The surface this binder covers is made of a short strand, a loop and several stretches of helix on a DUF4258 domain-containing protein from Hyphomicrobiales. It mixes aromatic and aliphatic side chains with lysines, arginines and glutamates. The binder, a 78-residue minibinder, meets it with two helices and the loop between them. All structures and binding outcomes here are computed rather than measured.

Target sequence: MENDAPKREARFQGKPDIAKMAEEIRRLASNSENVFWTKHARERMIERGIPVMTAHKVLREGQVYGEIMPGQNENEWKAKMVRNAKGNRDVGVVCVVKREDRLVVLTVEWEDLK

Starting binder: SKKEKFEKYKALLYYLYGQAAKENAKKFEGKDEEKAAKIRQIIANISVKASDAIEAGDAEAAEDGLKKLLIILLKLKQ

Computed backbone of the complex, before any changes:
Amino acid sequence: MENDAPKREARFQGKPDIAKMAEEIRRLASNSENVFWTKHARERMIERGIPVMTAHKVLREGQVYGEIMPGQNENEWKAKMVRNAKGNRDVGVVCVVKREDRLVVLTVEWEDLK
Amino acid sequence: SKKEKFEKYKALLYYLYGQAAKENAKKFEGKDEEKAAKIRQIIANISVKASDAIEAGDAEAAEDGLKKLLIILLKLKQ
Repeated sequence: MENDAPKREARFQGKPDIAKMAEEIRRLASNSENVFWTKHARERMIERGIPVMTAHKVLREGQVYGEIMPGQNENEWKAKMVRNAKGNRDVGVVCVVKREDRLVVLTVEWEDLK
Repeated sequence: SKKEKFEKYKALLYYLYGQAAKENAKKFEGKDEEKAAKIRQIIANISVKASDAIEAGDAEAAEDGLKKLLIILLKLKQ
């Protein structure tokens, strides 16, 4: 009997394409328990006046912006999700898709302040 | 009206989230990082769910989330 759950971390072999990455980020963010907010992300959200609910919506409804980069560990991928949150301002959320259905948020920014 | 009720819930949510996040950081960051991180996740999960309930017009779920945030905030201020 295969442990039919092949550890799930093998879901990507190599760098995922933009569409697949965005779909996975949105899927993970559909359950808030899959999303983990780093201390740095919390600090930036407070400094910038971006509520966590707003940043979470970026993960669920946004699009990948820019290049998908490797995370610190093998089989982890980093991307920025971007969504218009308020009129003419976009919010960017940098996150890493980790093993075990974990989506870790590294930072949050207003895109016009880069 | 119902619309005014949910606007009040949204305003209260933003307030309670902000206060709880600040009080958790003040109390535990630099002192008990593991506890700070656990409470940060709890606050985030409750806040996201409450926000979804407000958008859906689900008063019972919205009120439950707001109540949970208030309890957390009061415990943090002890």

Each design is compared with the parent sequence, meaning the best binder up to that point. Substitutions always refer to the binder.

## Design 1: V48T/D52S

V48T/D52S changes two residues on the binder's second helix. V48 rests against the target's S32 and H56, and D52 forms a salt bridge with its R60.

Predicted binding is sharply reduced, and the model cannot place the binder with confidence. Threonine adds polarity to a packing contact and serine removes a charge, so either could be responsible.

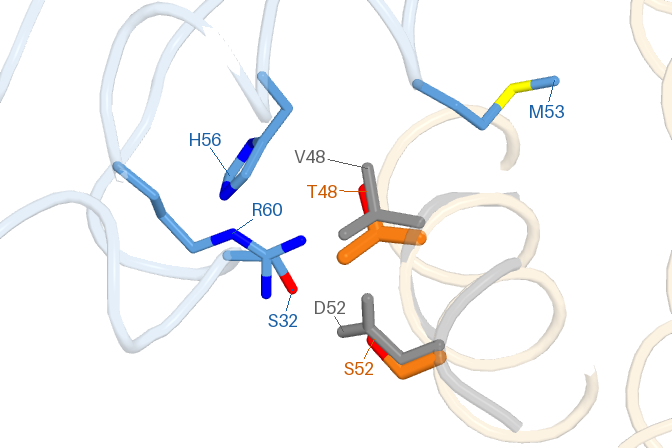
V48T/D52S overlaid on the parent's pose near target S32, M53, H56 and R60, with old side chains in gray, new ones in orange and target residues in blue. Throughout, dashed lines are the polar contacts of just the one model drawn; only those that persist from model to model count as bonds in the text.

## Design 2: L13R/A25F

L13R/A25F moves to the first helix, where L13 lies against the target's M53 and A25 just grazes its R42.

Predicted affinity falls steeply, leaving no reliable pose to inspect. A charged arginine may be a poor partner for methionine, or phenylalanine may need more room than the alanine leaves.

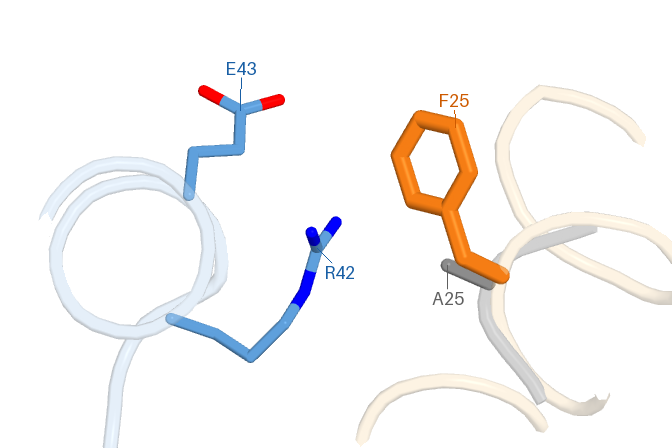
A25F overlaid on the parent's pose, beside target R42 and E43.

## Design 3: N45Y

N45Y puts an aromatic ring in place of a second-helix asparagine that contacts the target's E33.

This design is expected to be a much weaker binder, and its position on the target is uncertain. Tyrosine may be too large and rigid for this polar spot.

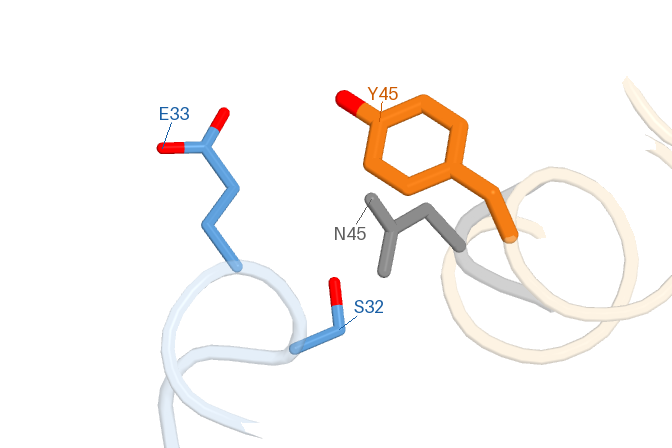
N45Y with target S32 and E33.

## Design 4: E33W/S51F

E33W/S51F adds two large aromatics to the second helix. In the parent, binder E33 pairs with the target's K39, and binder S51 sits against its M53.

The design comes out far behind in the prediction, without a trustworthy binding mode. Crowding by either ring is plausible, and the lost salt bridge may contribute, but these effects cannot be separated.

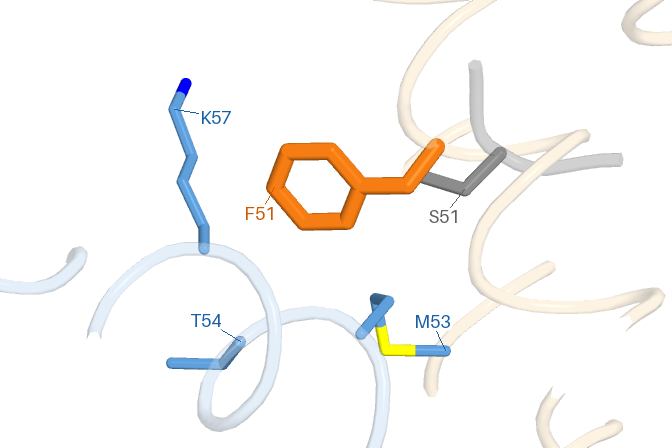
S51F with target M53, T54 and K57.

## Design 5: Y17F/Q41I

Y17F/Q41I removes a polar group from each helix. Binder Y17 leans on the target's V52. Binder Q41 hydrogen-bonds to the backbone of target V35 and W37 while touching F36.

Predicted binding is greatly reduced, and no dependable pose emerges. Isoleucine cannot make glutamine's side-chain hydrogen bonds to the strand, which makes it a reasonable suspect, though the missing tyrosine hydroxyl could also matter.

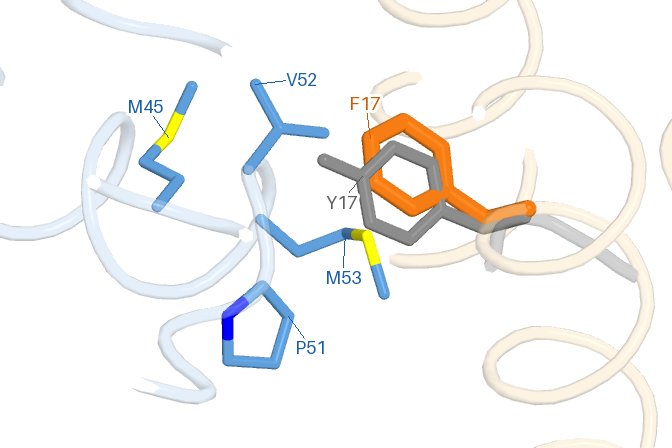
Y17F overlaid on the parent's pose, among target M45, P51, V52 and M53.

## Design 6: D52N

D52N keeps the shape of the aspartate that pairs with the target's R60 but removes its charge.

Predicted affinity falls a long way, and the docking becomes uncertain. This particular parent may depend on the salt bridge to hold its pose.

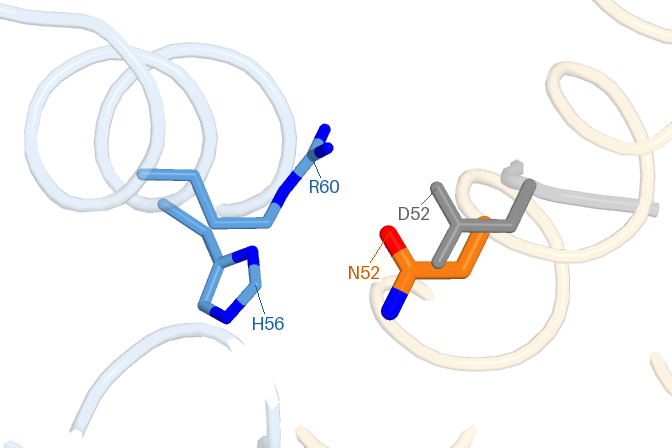
D52N with target H56 and R60.

## Design 7: K49Q

K49Q neutralizes a second-helix lysine that forms a salt bridge with the target's E33.

The result is expected to be a far weaker binder, with no well-defined placement. Glutamine can still hydrogen-bond, so the loss suggests that lysine's positive charge or longer reach matters here.

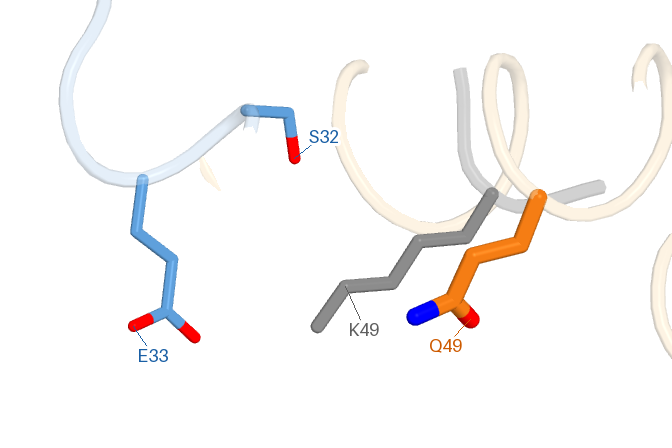
K49Q with target S32 and E33.

## Design 8: R40L

R40L replaces a second-helix arginine that hydrogen-bonds to the backbone of the target's W37 and lies along its T38, K39 and R42. That position brings its positive charge close to the charge on R42.

Predicted binding is improved, and this design becomes the parent. Leucine keeps only the contact with target R42. Nearby, binder E33 gains a salt bridge to R42 and settles against target K39, while binder E29 trades its packing against K39 for a salt bridge. Relieving the repulsion between arginines probably outweighs the lost hydrogen bond.

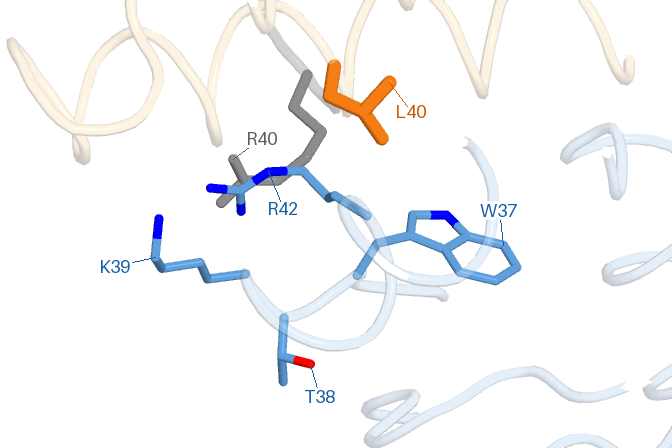
R40L with target W37, T38, K39 and R42.

## Design 9: E33T/L40F

E33T/L40F changes the new leucine, which touches the target's R42, along with the binder glutamate that pairs with target K39 and R42.

Predicted affinity rises substantially, and both substitutions are carried forward. Binder F40 reaches target W37, M45 and V52 as well as R42. Binder T33 only brushes K39 and R42, and binder E29 loses its salt bridge to K39. The ring's fit into a largely hydrophobic patch could explain a gain despite those lost charge pairs, but neither substitution is tested alone.

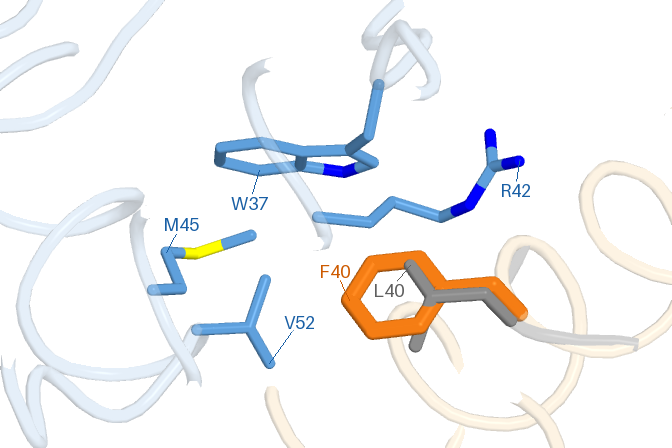
L40F with target W37, R42, M45 and V52.

## Design 10: A37K/N45Q

A37K/N45Q lengthens two side chains on the second helix. Binder A37 has only a glancing contact with the target's R42, and binder N45 now hydrogen-bonds to its S32.

Predicted binding is essentially unchanged, so the parent stays. The lysine lies along R42. The glutamine touches target S32 and E33 without the hydrogen bond, and binder V48 loses contact with S32. Small gains and losses may cancel.

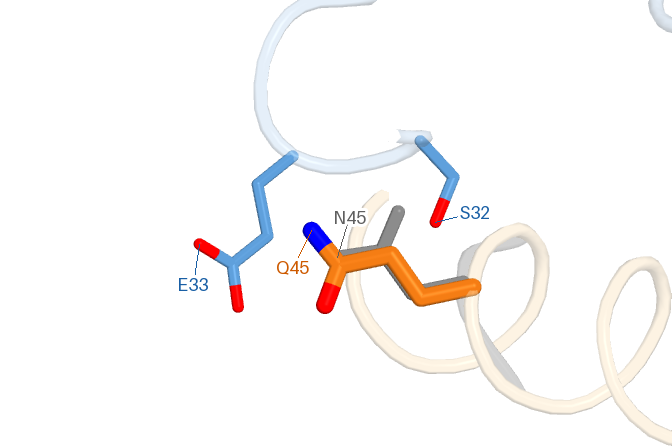
N45Q with target S32 and E33.

## Design 11: F40R/A44P

F40R/A44P restores arginine where the binder's phenylalanine meets target W37, R42, M45 and V52. It also puts proline in place of a second-helix alanine that touches V52.

The design comes out well behind in the prediction. Of the ring's partners, arginine keeps only R42, again bringing like charges together. Proline contacts target W37 and V52, and binder A21 meets target I46. However, binder Q41 loses its hydrogen bond to target V35, and binder S47 leaves target M53. Repulsion, lost hydrophobic contact and a helix strained by proline could all contribute.

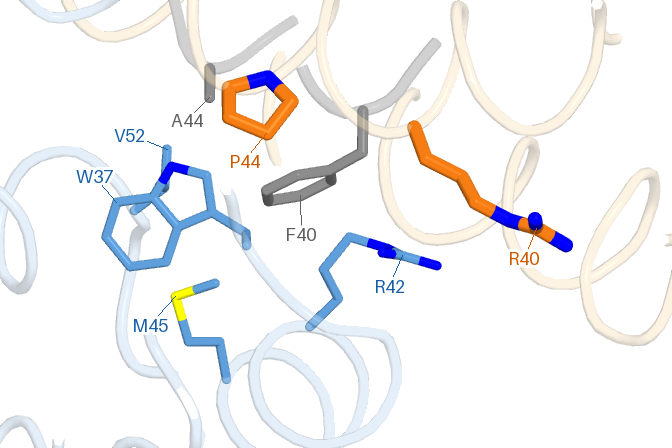
F40R/A44P with target W37, R42, M45 and V52.

## Design 12: A21Q/E29D

A21Q/E29D enlarges a first-helix alanine that skims the target's I46 and shortens a glutamate in the binder's loop. That glutamate touches target K39, pairs with R42 and sits near the like-charged E43.

Predicted affinity holds about level, and neither substitution is kept. Glutamine rests on I46, while aspartate retains just the salt bridge to R42. Either acid appears able to serve that arginine.

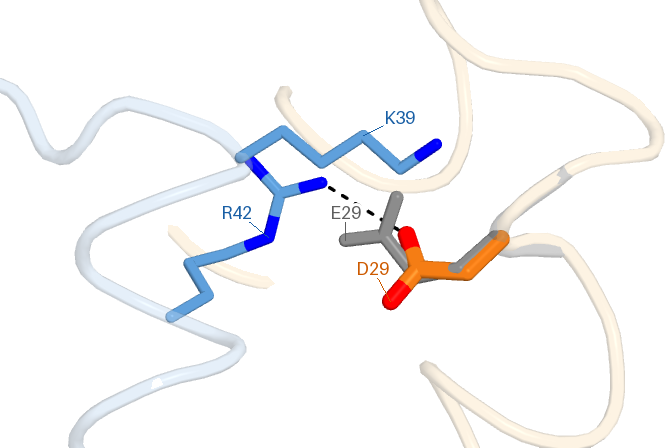
E29D with target K39 and R42.

## Design 13: K22R

K22R swaps one positive side chain for another on the first helix, where the lysine makes faint contact with the target's I46.

The prediction puts it even with the parent, which is retained. Arginine hardly reaches I46 either, suggesting that this position is peripheral.

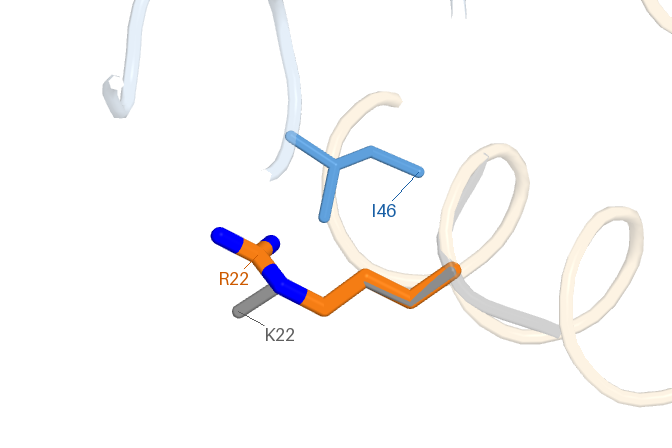
K22R with target I46.

## Design 14: A25I/A37W

A25I/A37W adds bulk at two binder alanines. In this parent, A25 lightly touches the target's I46, and A37 its R42.

Predicted binding is reduced, and the parent stays. Isoleucine sits against I46, while the new tryptophan contacts target F36 and T38 and hydrogen-bonds to the backbone of target W37. Binder A21 and T33 also close in on target I46 and K39, respectively. These added contacts do not explain the decline.

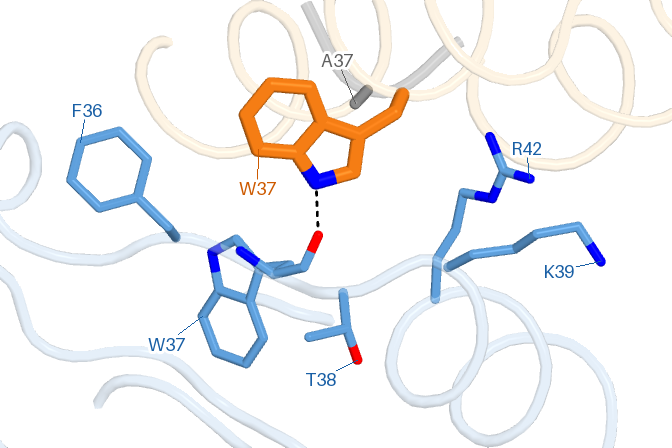
A37W with target F36, W37, T38, K39 and R42.

## Design 15: D52A

D52A trims the binder aspartate that pairs with the target's R60 down to a methyl group.

Predicted binding is about the same, and the substitution is not adopted. Alanine makes no lasting contact with the target, so the salt bridge looks dispensable in this parent. D52N was very costly in the starting binder. Perhaps the interface with T33 and F40 depends less on this charge, although alanine and asparagine are never compared in the same parent.

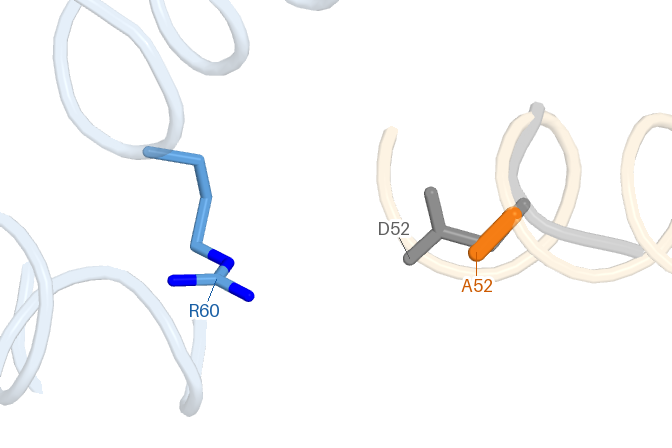
D52A with target R60.

## Design 16: A37S

A37S adds a hydroxyl to the binder alanine at the fringe of the target's R42.

Predicted affinity shows no real change, and alanine stays. Serine only grazes target W37 and R42, probably too lightly to matter.

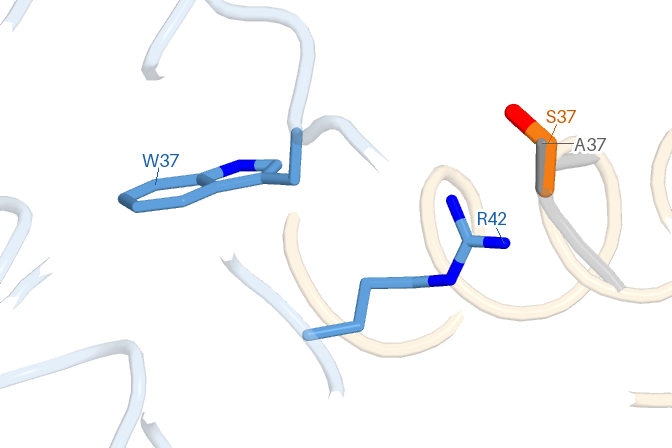
A37S with target W37 and R42.

## Design 17: A37D/I39V

A37D/I39V puts an acid at that same position near the target's R42 and shortens a binder isoleucine that has no consistent target contact.

The design ties with the parent in the prediction and is set aside. Aspartate forms a salt bridge with R42, and valine stays off the interface. An exposed charge pair may gain little over interacting with water, which fits the similar outcomes with lysine and serine here.

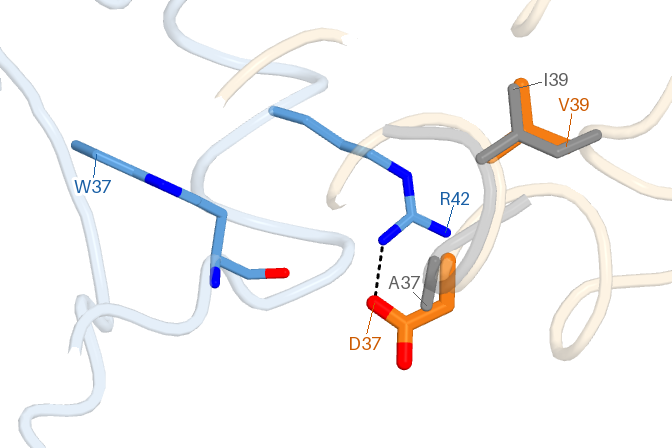
A37D/I39V with target W37 and R42.

## Design 18: A36D

A36D places the acid one residue earlier on the second helix, at another alanine that just reaches the target's R42.

Predicted binding is effectively unchanged, leaving the parent in place. Aspartate pairs with R42, but binder E29 loses its own salt bridge to that arginine and now touches target E43. One charge pair seems simply to replace another.

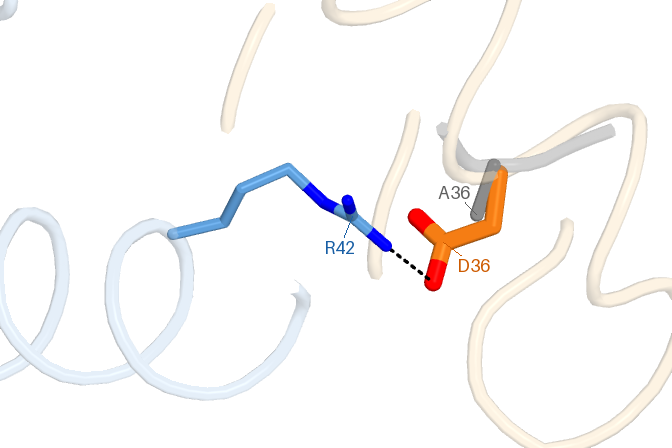
A36D with target R42.

## Design 19: S51K

S51K gives a long, positive side chain to the binder position that rests against the target's M53.

It is expected to bind about as well as the parent and is not kept. Lysine maintains the contact with M53 but approaches the like-charged target K57. Its flexibility may let it fit where a rigid ring might not.

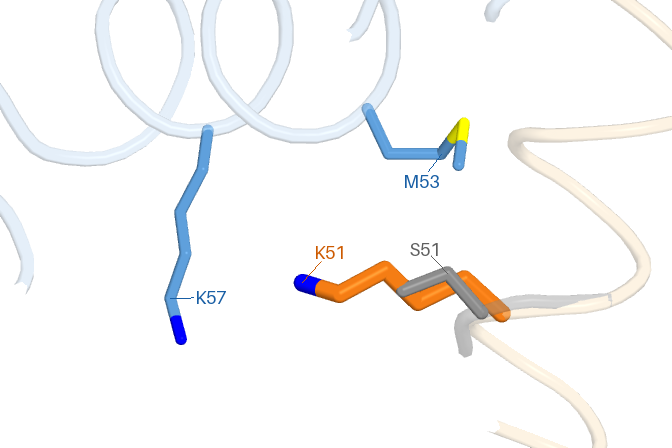
S51K with target M53 and K57.

## What this target wants

The best binder overall is design 9, which carries E33T and R40F relative to the start. Its predicted binding is greatly improved, and its interface is modelled with confidence.

Final binder: SKKEKFEKYKALLYYLYGQAAKENAKKFEGKDTEKAAKIFQIIANISVKASDAIEAGDAEAAEDGLKKLLIILLKLKQ

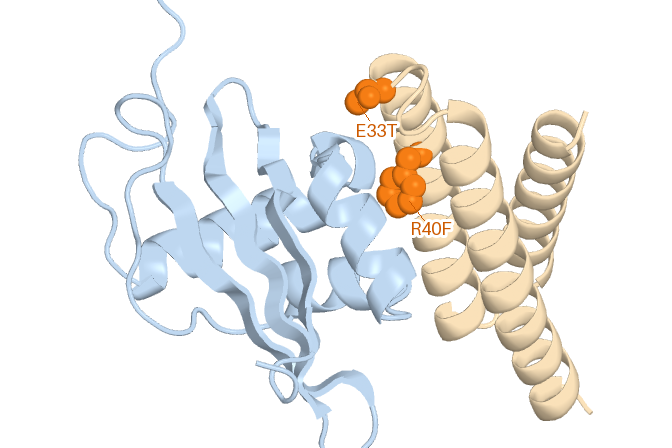
The final complex, with the target in pale blue, the binder in pale orange and the side chains changed from the start as orange spheres.

The predictions favor a hydrophobic residue at binder position 40. Leucine alone improves on arginine, and phenylalanine, alongside T33, does best as it reaches target W37, R42, M45 and V52. Binder L13, Y14, Y17, A44, S47 and S51 extend the interface over target P51, V52 and M53, while binder V48 covers target S32 and H56. Their individual contributions are mostly unresolved.

Around that packing, the predictions favor keeping binder Q41 for the target's strand backbone, an amide at binder position 45 beside target S32, and binder K49 opposite target E33. The evidence for Q41 comes from a paired substitution, and that for K49 from the starting binder only. Acids at binder positions 29, 52 and 55 meet target R42, R60 and K57, though D52 can be spared in the final sequence.

The predictions argue against arginine at binder position 40 and tyrosine at 45. Proline at 44 and bulky hydrophobic residues at 25, 37 and 51 also deserve caution, although each appears only in a paired substitution. Extra acids aimed at target R42 bring no predicted gain.